The target is the Clp protease ClpP from Bacillus thuringiensis: MTVKIDVKGPIISNDEAWIYDWFEMDATSPGKITKQLDNANSEDLIVSINSPGGYVDEGSEIYTALKNYSGHVEVQIVGLAASAASVIAMAGDKVRNCINQ

The starting binder is a nanobody, numbered sequentially along its chain: DVQLVESGGGLVQPGGSLRLSCAASESYLSGKDMAWYRQGPGEQRELVAVIFSGGSANYADSVKGRFTISRDNAKNMVYLLMSNLRPEDTAVYYCNRVSSDPWGQGTQVTVSS

Structure prediction before any mutation:
Amino acid sequence: MTVKIDVKGPIISNDEAWIYDWFEMDATSPGKITKQLDNANSEDLIVSINSPGGYVDEGSEIYTALKNYSGHVEVQIVGLAASAASVIAMAGDKVRNCINQ
Amino acid sequence: DVQLVESGGGLVQPGGSLRLSCAASESYLSGKDMAWYRQGPGEQRELVAVIFSGGSANYADSVKGRFTISRDNAKNMVYLLMSNLRPEDTAVYYCNRVSSDPWGQGTQVTVSS
């Protein structure tokens, strides 16, 4: 019923994703997010955010992708949502700060 | 007029050390993850090491423990300190951003007795 998506690590370009994958490091790219949204089938989303931010343009692309998603989007800040990650957090229909829960 | 300039290569005996340098403009380096790659004779270019914009580094298994990547943002420099060199480390070494970009001329490292 609910699809979980992680926005963790730096917000990076699609061209950079391979090196983070190579070293098994957390990172978030627009392509990674849109692939997950394509597979989510309009189910409700929980987007868990722990990110220092990164590239503004990529963050805005992710924001737009989440805003255009047809299902309900709940953002849960489970650590840090700084810089571009705070912009992404604002795409949620509902935003919760889960650090003190 | 993008200028990546690799230098510091040369001929060295097995077990020796070299420090490679990569100079680029501030606009090219600032905020970017940087990497060293190498291409041996008849081989494809392969990743050697990466230094992330935050300063952390990771290495290919083949060089881990022997090579150290570092950066000096004030001087717009990226370095590769190579220790305990082996003949299989013989290659042209290239510095570049992690993203797809034009390549410099590289610097030749030859490890031979």

Every structure and binding outcome here comes from computation, not from experiment.

## Variant 1

The binder with p.Phe52Val/p.Ser99Ala is predicted to be a weaker hit than the incumbent, here the starting design. The mutations trim a ring from CDR2 and a hydroxyl from CDR3. Neither design docks convincingly, so contacts cannot explain the difference.

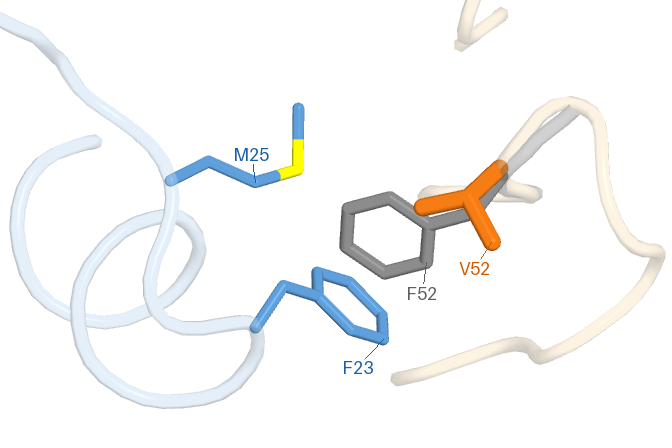
p.Phe52Val near target Phe23 and Met25, with the old binder overlaid on the new pose; old side chains are gray, new ones orange and target residues blue. In every panel, a dashed line is a polar contact in that particular model; the discussion ignores those that don't recur across predictions.

## Variant 2

For p.Lys32Arg/p.Ser53Phe, predicted binding shows a gain over the incumbent. A credible pose appears, with Arg32 in CDR1 lying against Tyr55 in a target loop. Arginine's flat guanidinium group suits an aromatic neighbor, which may help. Phe53 in CDR2 finds no stable partner, although its contribution cannot be separated. Both mutations are kept.

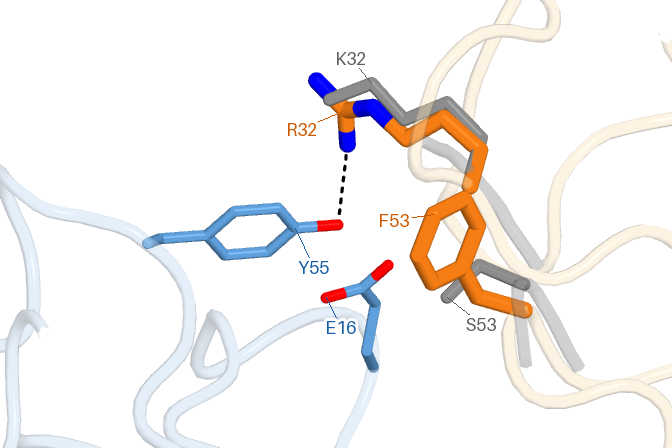
p.Lys32Arg/p.Ser53Phe with target Glu16 and Tyr55.

## Variant 3

On this prediction, p.Asn58Ala/p.Ser99Lys would make binding weaker. In the incumbent, Asn58 in CDR2 rests on Phe23 of the target helix, and Ser99 grazes target Asp15. The variant has no reliable pose. Alanine may be too short to reach Phe23, or lysine too long for its site despite the nearby acid.

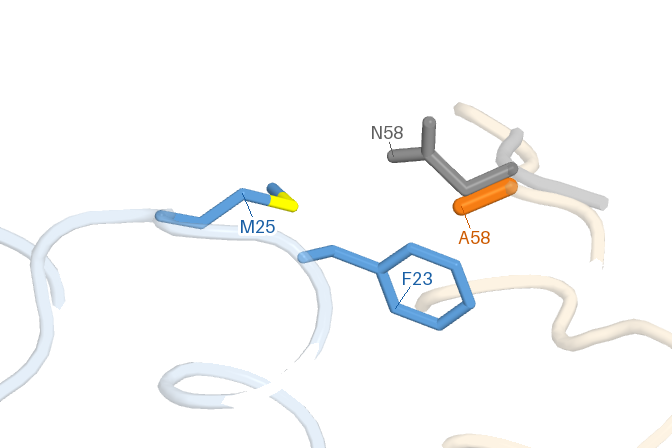
p.Asn58Ala with target Phe23 and Met25.

## Variant 4

The p.Phe52Tyr/p.Tyr59Lys/p.Ser100Tyr variant seems, in the model, to bind far less strongly than the incumbent. Binder Phe52 had nestled against target Tyr20 and Met25, while Tyr59 (CDR2) and Ser100 (CDR3) only brushed target Phe23 and Asp15, respectively. The pose is now uncertain. An added hydroxyl may fit poorly in the greasy site at 52, but either accompanying mutation could be responsible.

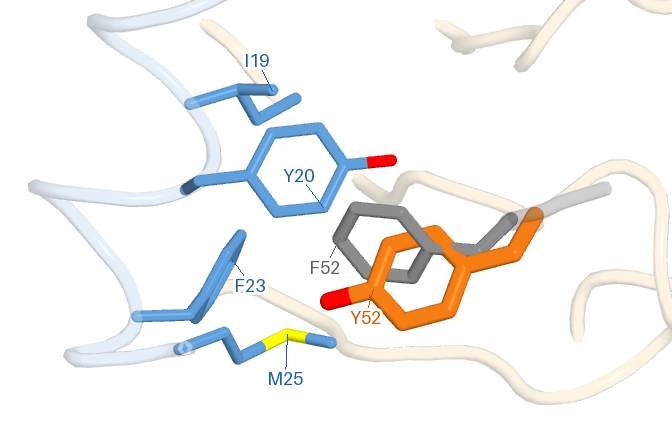
p.Phe52Tyr overlaid on the earlier design's pose, with target Ile19, Tyr20, Phe23 and Met25.

## Variant 5

p.Leu29Ile/p.Asn58Lys yields a binder predicted to grip the target more firmly than the incumbent does. Position 29 in CDR1 makes no lasting contact with either side chain. Lys58 keeps asparagine's contact with target Phe23 and also reaches Met25, suggesting that its long hydrocarbon stem covers more of this nonpolar surface. The pair is carried forward.

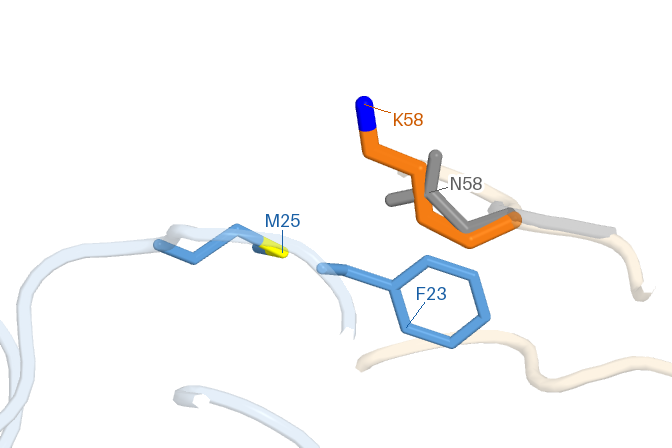
p.Asn58Lys with target Phe23 and Met25.

## Variant 6

p.Phe52Trp/p.Lys58Asn is expected to weaken the complex greatly. In the incumbent, Phe52 sits against target Ile19, Tyr20 and Met25, and Lys58 covers Phe23 and Met25. With both changed, the model cannot place the binder reliably. Asn58 supported a pose earlier, so crowding by the larger tryptophan is a reasonable suspect, compounded by the loss of lysine's reach.

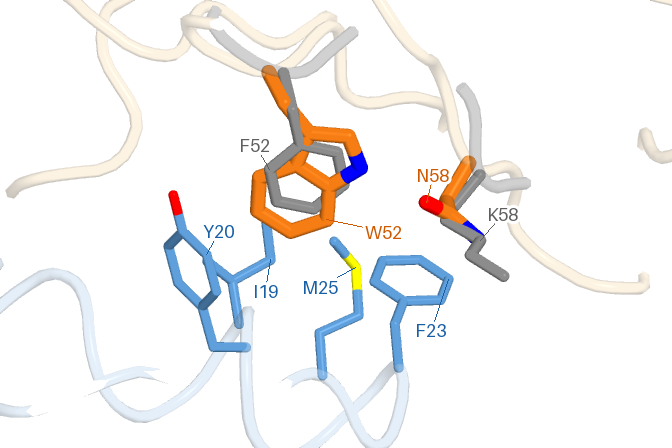
p.Phe52Trp/p.Lys58Asn with target Ile19, Tyr20, Phe23 and Met25.

## Variant 7

The binder with p.Val50Ile/p.Phe53Leu/p.Tyr59Ser is a weaker predicted hit than the incumbent. All three mutations lie in CDR2. Val50 touched target Ile19 and Phe23, whereas Ile50 retains only Ile19. Leu53 gains a glancing contact with target Tyr55, and Ser59 skims Phe23 as tyrosine did. In CDR3, binder Val98 also loses target Trp18. Looser packing along the helix may explain the loss, but it cannot be assigned to one mutation.

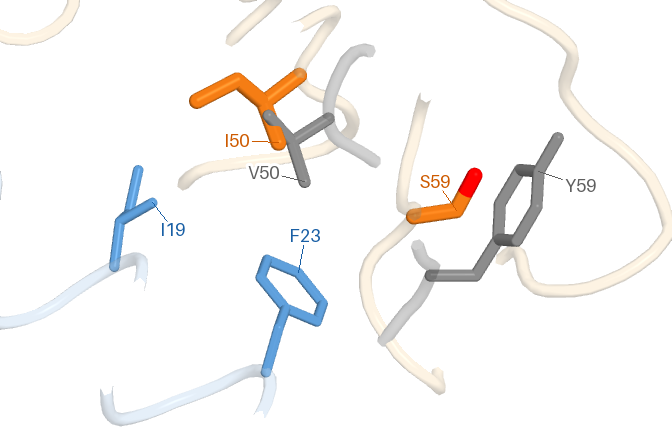
p.Val50Ile/p.Tyr59Ser with target Ile19 and Phe23.

## Variant 8

With p.Phe52Ile/p.Ser100Asn, computed binding shows a loss relative to the incumbent. Ile52 keeps target Met25 but trades Ile19 and Tyr20 for Phe23, while Asn100 comes just within reach of Asp15.

The wider interface shifts too. Binder Asp33, Ser56 and Lys58 pick up target Tyr20, Phe23 and Trp22, respectively. However, framework residue Leu47 loses target Ile19 and Phe23, and binder Val50 loses Phe23. A branched side chain may seat the helix differently from a flat ring, and the new contacts apparently do not compensate.

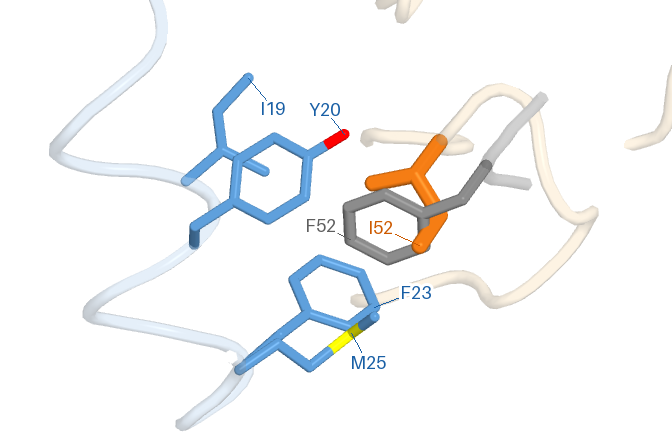
p.Phe52Ile with target Ile19, Tyr20, Phe23 and Met25.

## Variant 9

The model suggests that p.Arg32Ser/p.Phe52Leu would make binding weaker. The incumbent's Arg32 hydrogen-bonds to target Tyr55, whereas the short Ser32 has no steady partner. Leu52 holds on to target Tyr20 and Met25 but loses Ile19. Leucine thus seems to supply the greasiness of phenylalanine without its full coverage, and either lost contact could matter.

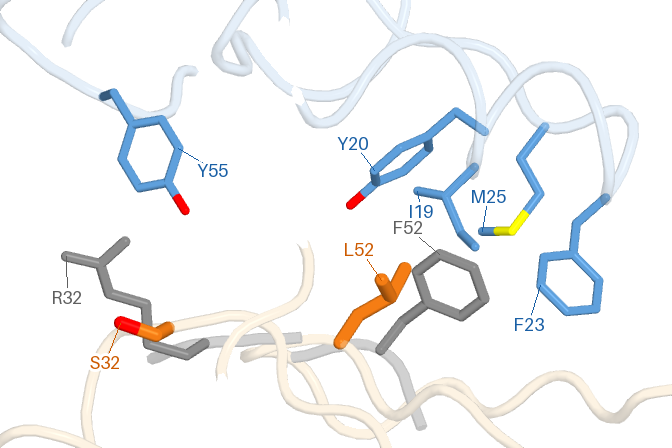
p.Phe52Leu/p.Arg32Ser with target Ile19, Tyr20, Phe23, Met25 and Tyr55.

## Variant 10

It seems from the prediction that p.Val50Leu/p.Tyr59Phe/p.Ser100Ile binds far less strongly than the incumbent. No dependable pose remains. Of the three original residues, Val50 was the most engaged, lying against target Ile19 and Phe23; Tyr59 only grazed Phe23, and Ser100 had no regular contact. Leucine branches farther from the backbone than valine and may fit badly here, though it is never tested alone.

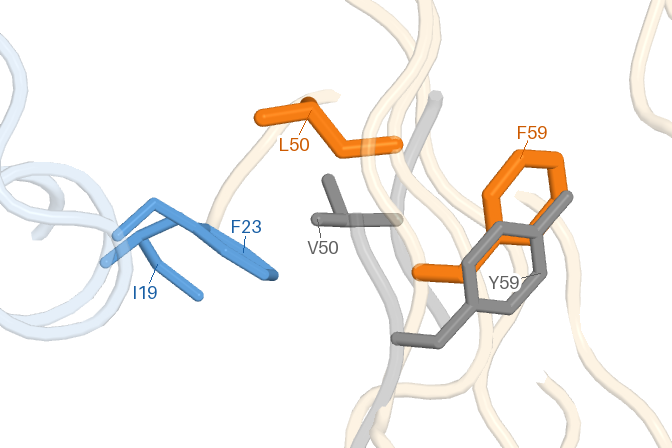
p.Val50Leu/p.Tyr59Phe with target Ile19 and Phe23.

## Variant 11

p.Arg32Trp/p.Tyr59Leu/p.Val98His yields a binder modelled as gripping less firmly than the incumbent. Trp32 lies against target Tyr55 without arginine's hydrogen bond, and Leu59 remains marginal at Phe23. Val98 had leaned on target Trp18 and Ile19, but the more polar His98 meets Asp15 instead. Binder Leu47 also loses Ile19, and Val50 loses Phe23. Reduced hydrophobic cover of the helix is a plausible cause.

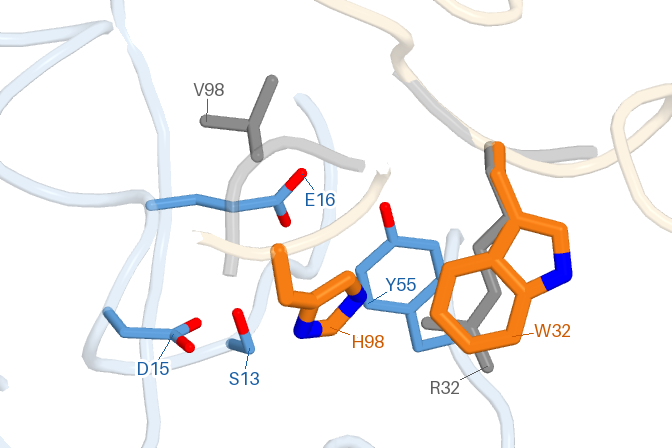
p.Val98His/p.Arg32Trp, with the old binder overlaid on the new pose, beside target Ser13, Asp15, Glu16 and Tyr55.

## Variant 12

p.Phe52Asn/p.Ser100Gly is expected to weaken the complex sharply. The binder no longer settles into a clear pose. A small polar amide is probably a poor substitute for the ring that covered target Ile19, Tyr20 and Met25. Ser100 had no steady contact to lose, although glycine could make CDR3 floppier.

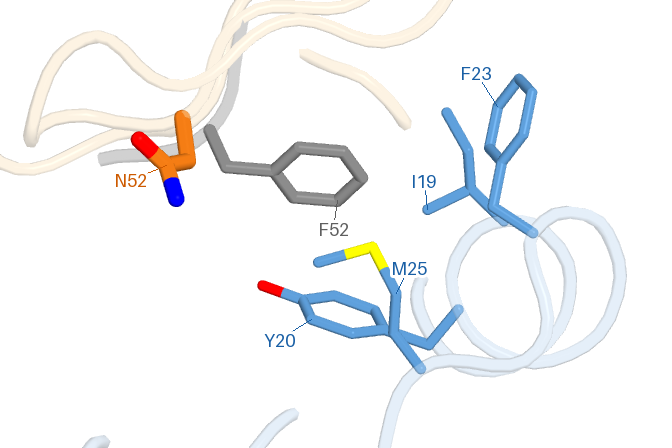
p.Phe52Asn overlaid on the earlier design's pose, with target Ile19, Tyr20, Phe23 and Met25.

## Variant 13

The binder with p.Ile29Leu/p.Arg32Lys/p.Lys58Ala is predicted to be a weaker hit than the incumbent. Two mutations restore starting residues in CDR1, and the docking becomes uncertain. Ile29 had no direct role, but Arg32 bonded to target Tyr55 and Lys58 spanned Phe23 and Met25. Lysine may not reproduce arginine's hydrogen-bond geometry, and alanine offers little surface for packing.

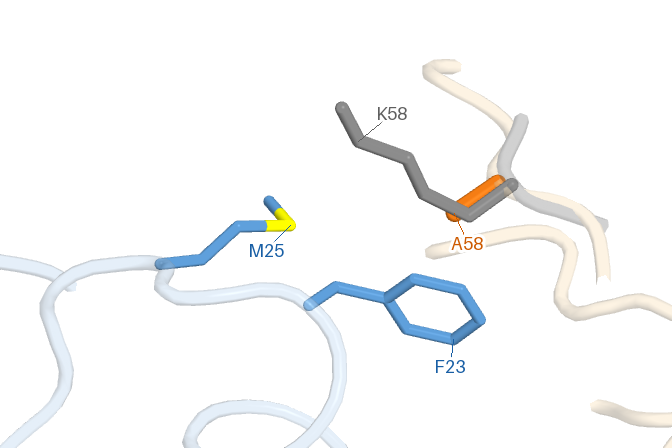
p.Lys58Ala with target Phe23 and Met25.

## Variant 14

For p.Ile29Phe/p.Arg32Tyr/p.Lys58Asn, the computed result is a large loss relative to the incumbent. Again no trustworthy pose emerges. The variant replaces the same partners of target Tyr55, Phe23 and Met25, and puts two bulky rings into CDR1, which might distort that loop. The contacts do not explain why this loss exceeds the previous one.

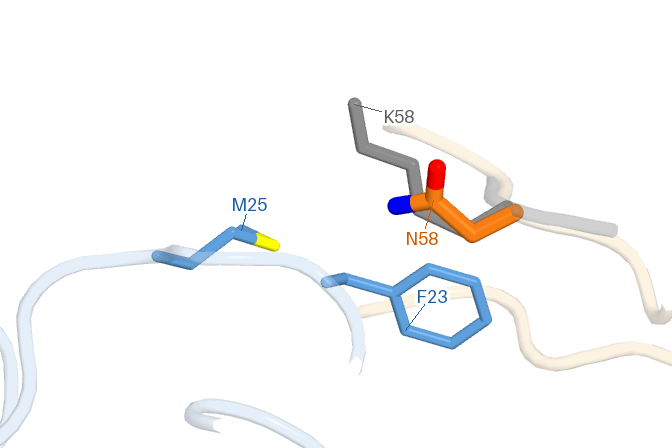
p.Lys58Asn with target Phe23 and Met25.

## Variant 15

On this prediction, p.Asp33Asn/p.Ser100Ala would make binding much stronger. Asp33 in CDR1 hydrogen-bonded to target Tyr20 but sat close to Glu16, another negative charge. Asn33 is similar in shape, neutral and able to donate hydrogen bonds, and it bonds to both. Binder Phe53 now also settles against target Ile12 and Tyr55.

Position 100 has no steady contact before or after, so replacing repulsion with a hydrogen bond is the likeliest explanation. Both mutations enter the incumbent.

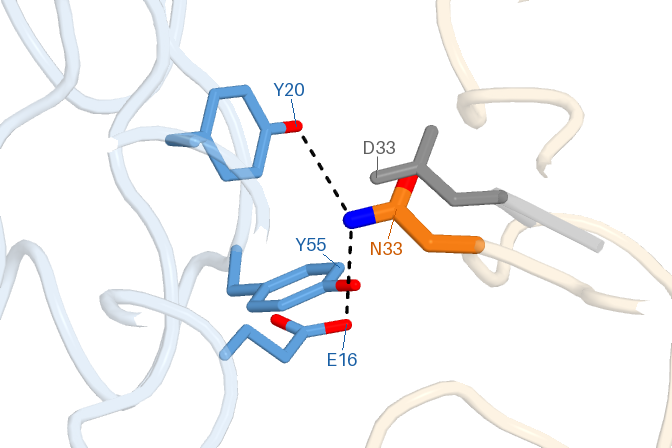
p.Asp33Asn with target Glu16, Tyr20 and Tyr55.

## Variant 16

The p.Ser30Ile/p.Ala57Leu variant appears, by computation, to bind about as strongly as the incumbent. Neither position 30 in CDR1 nor 57 in CDR2 engages the target consistently, before or after. Extra hydrophobic bulk presumably achieves little without a surface to bury against. The incumbent stays.

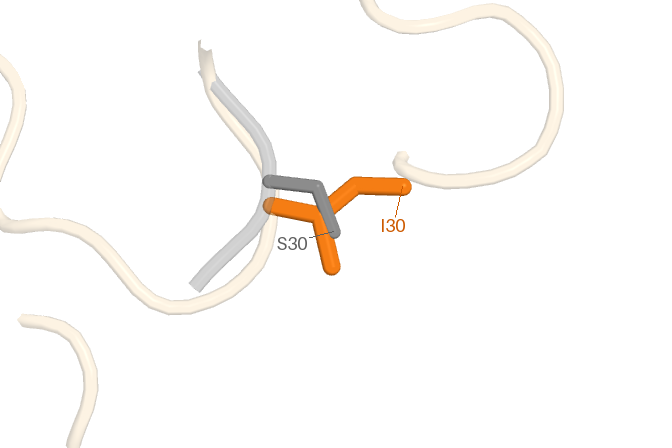
p.Ser30Ile, with no target residue close enough to be drawn.

## Variant 17

p.Val50Ile/p.Ala57Leu/p.Asp101Glu yields a binder predicted to grip more firmly than the incumbent. Ile50 retains both of valine's partners, target Ile19 and Phe23, and binder Leu47 gains Trp22. Positions 57 and 101, the latter in CDR3, still lack steady contacts. Isoleucine's extra carbon may fill the interface better, but it lost Phe23 in variant 7, so any benefit seems to depend on its surroundings. All three mutations are kept.

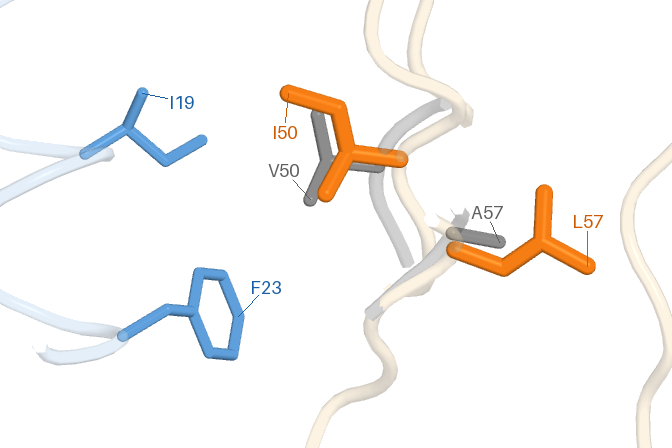
p.Val50Ile/p.Ala57Leu with target Ile19 and Phe23.

## What this target wants

The best design overall is variant 17, which has a confidently modelled interface and far better predicted binding than the start: DVQLVESGGGLVQPGGSLRLSCAASESYISGRNMAWYRQGPGEQRELVAIIFFGGSLKYADSVKGRFTISRDNAKNMVYLLMSNLRPEDTAVYYCNRVSAEPWGQGTQVTVSS

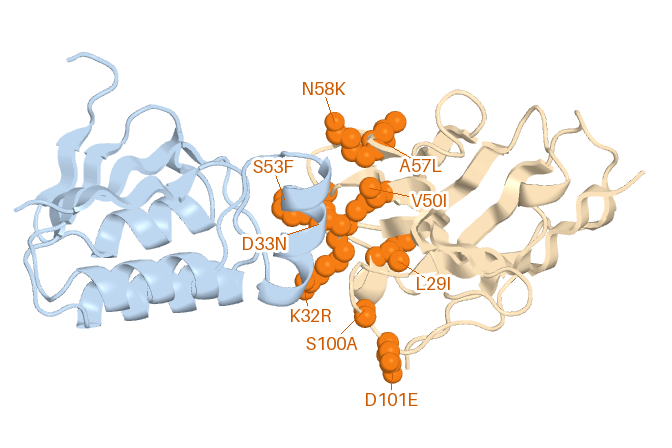
The final complex, target pale blue and binder pale orange, with side chains that differ from the start as orange spheres.

The predictions favor close hydrophobic cover of the target's Trp18, Ile19, Tyr20, Trp22 and Phe23 in the helix, and Met25 in the adjoining loop. The binder supplies this with aliphatic Leu47, Ile50 and Val98, the ring of Phe52 and the long stem of Lys58. Binder Phe53 covers the target loop residues Pro10, Ile12, Gly54 and Tyr55, with Arg32 also against Tyr55.

Near the target's acidic residues, the predictions favor small, neutral hydrogen-bonding side chains. Binder Asn33 bonds to Glu16 and Tyr20, and Ser99 to Trp18 and the backbone of Asp15.

They disfavor a negative charge at 33, short side chains at 58, and replacing Arg32 or Phe52 with any residue tried. Added bulk at the non-contacting positions 30 and 57 shows no clear benefit by itself. Because every variant combines mutations, these single-position preferences remain inferences.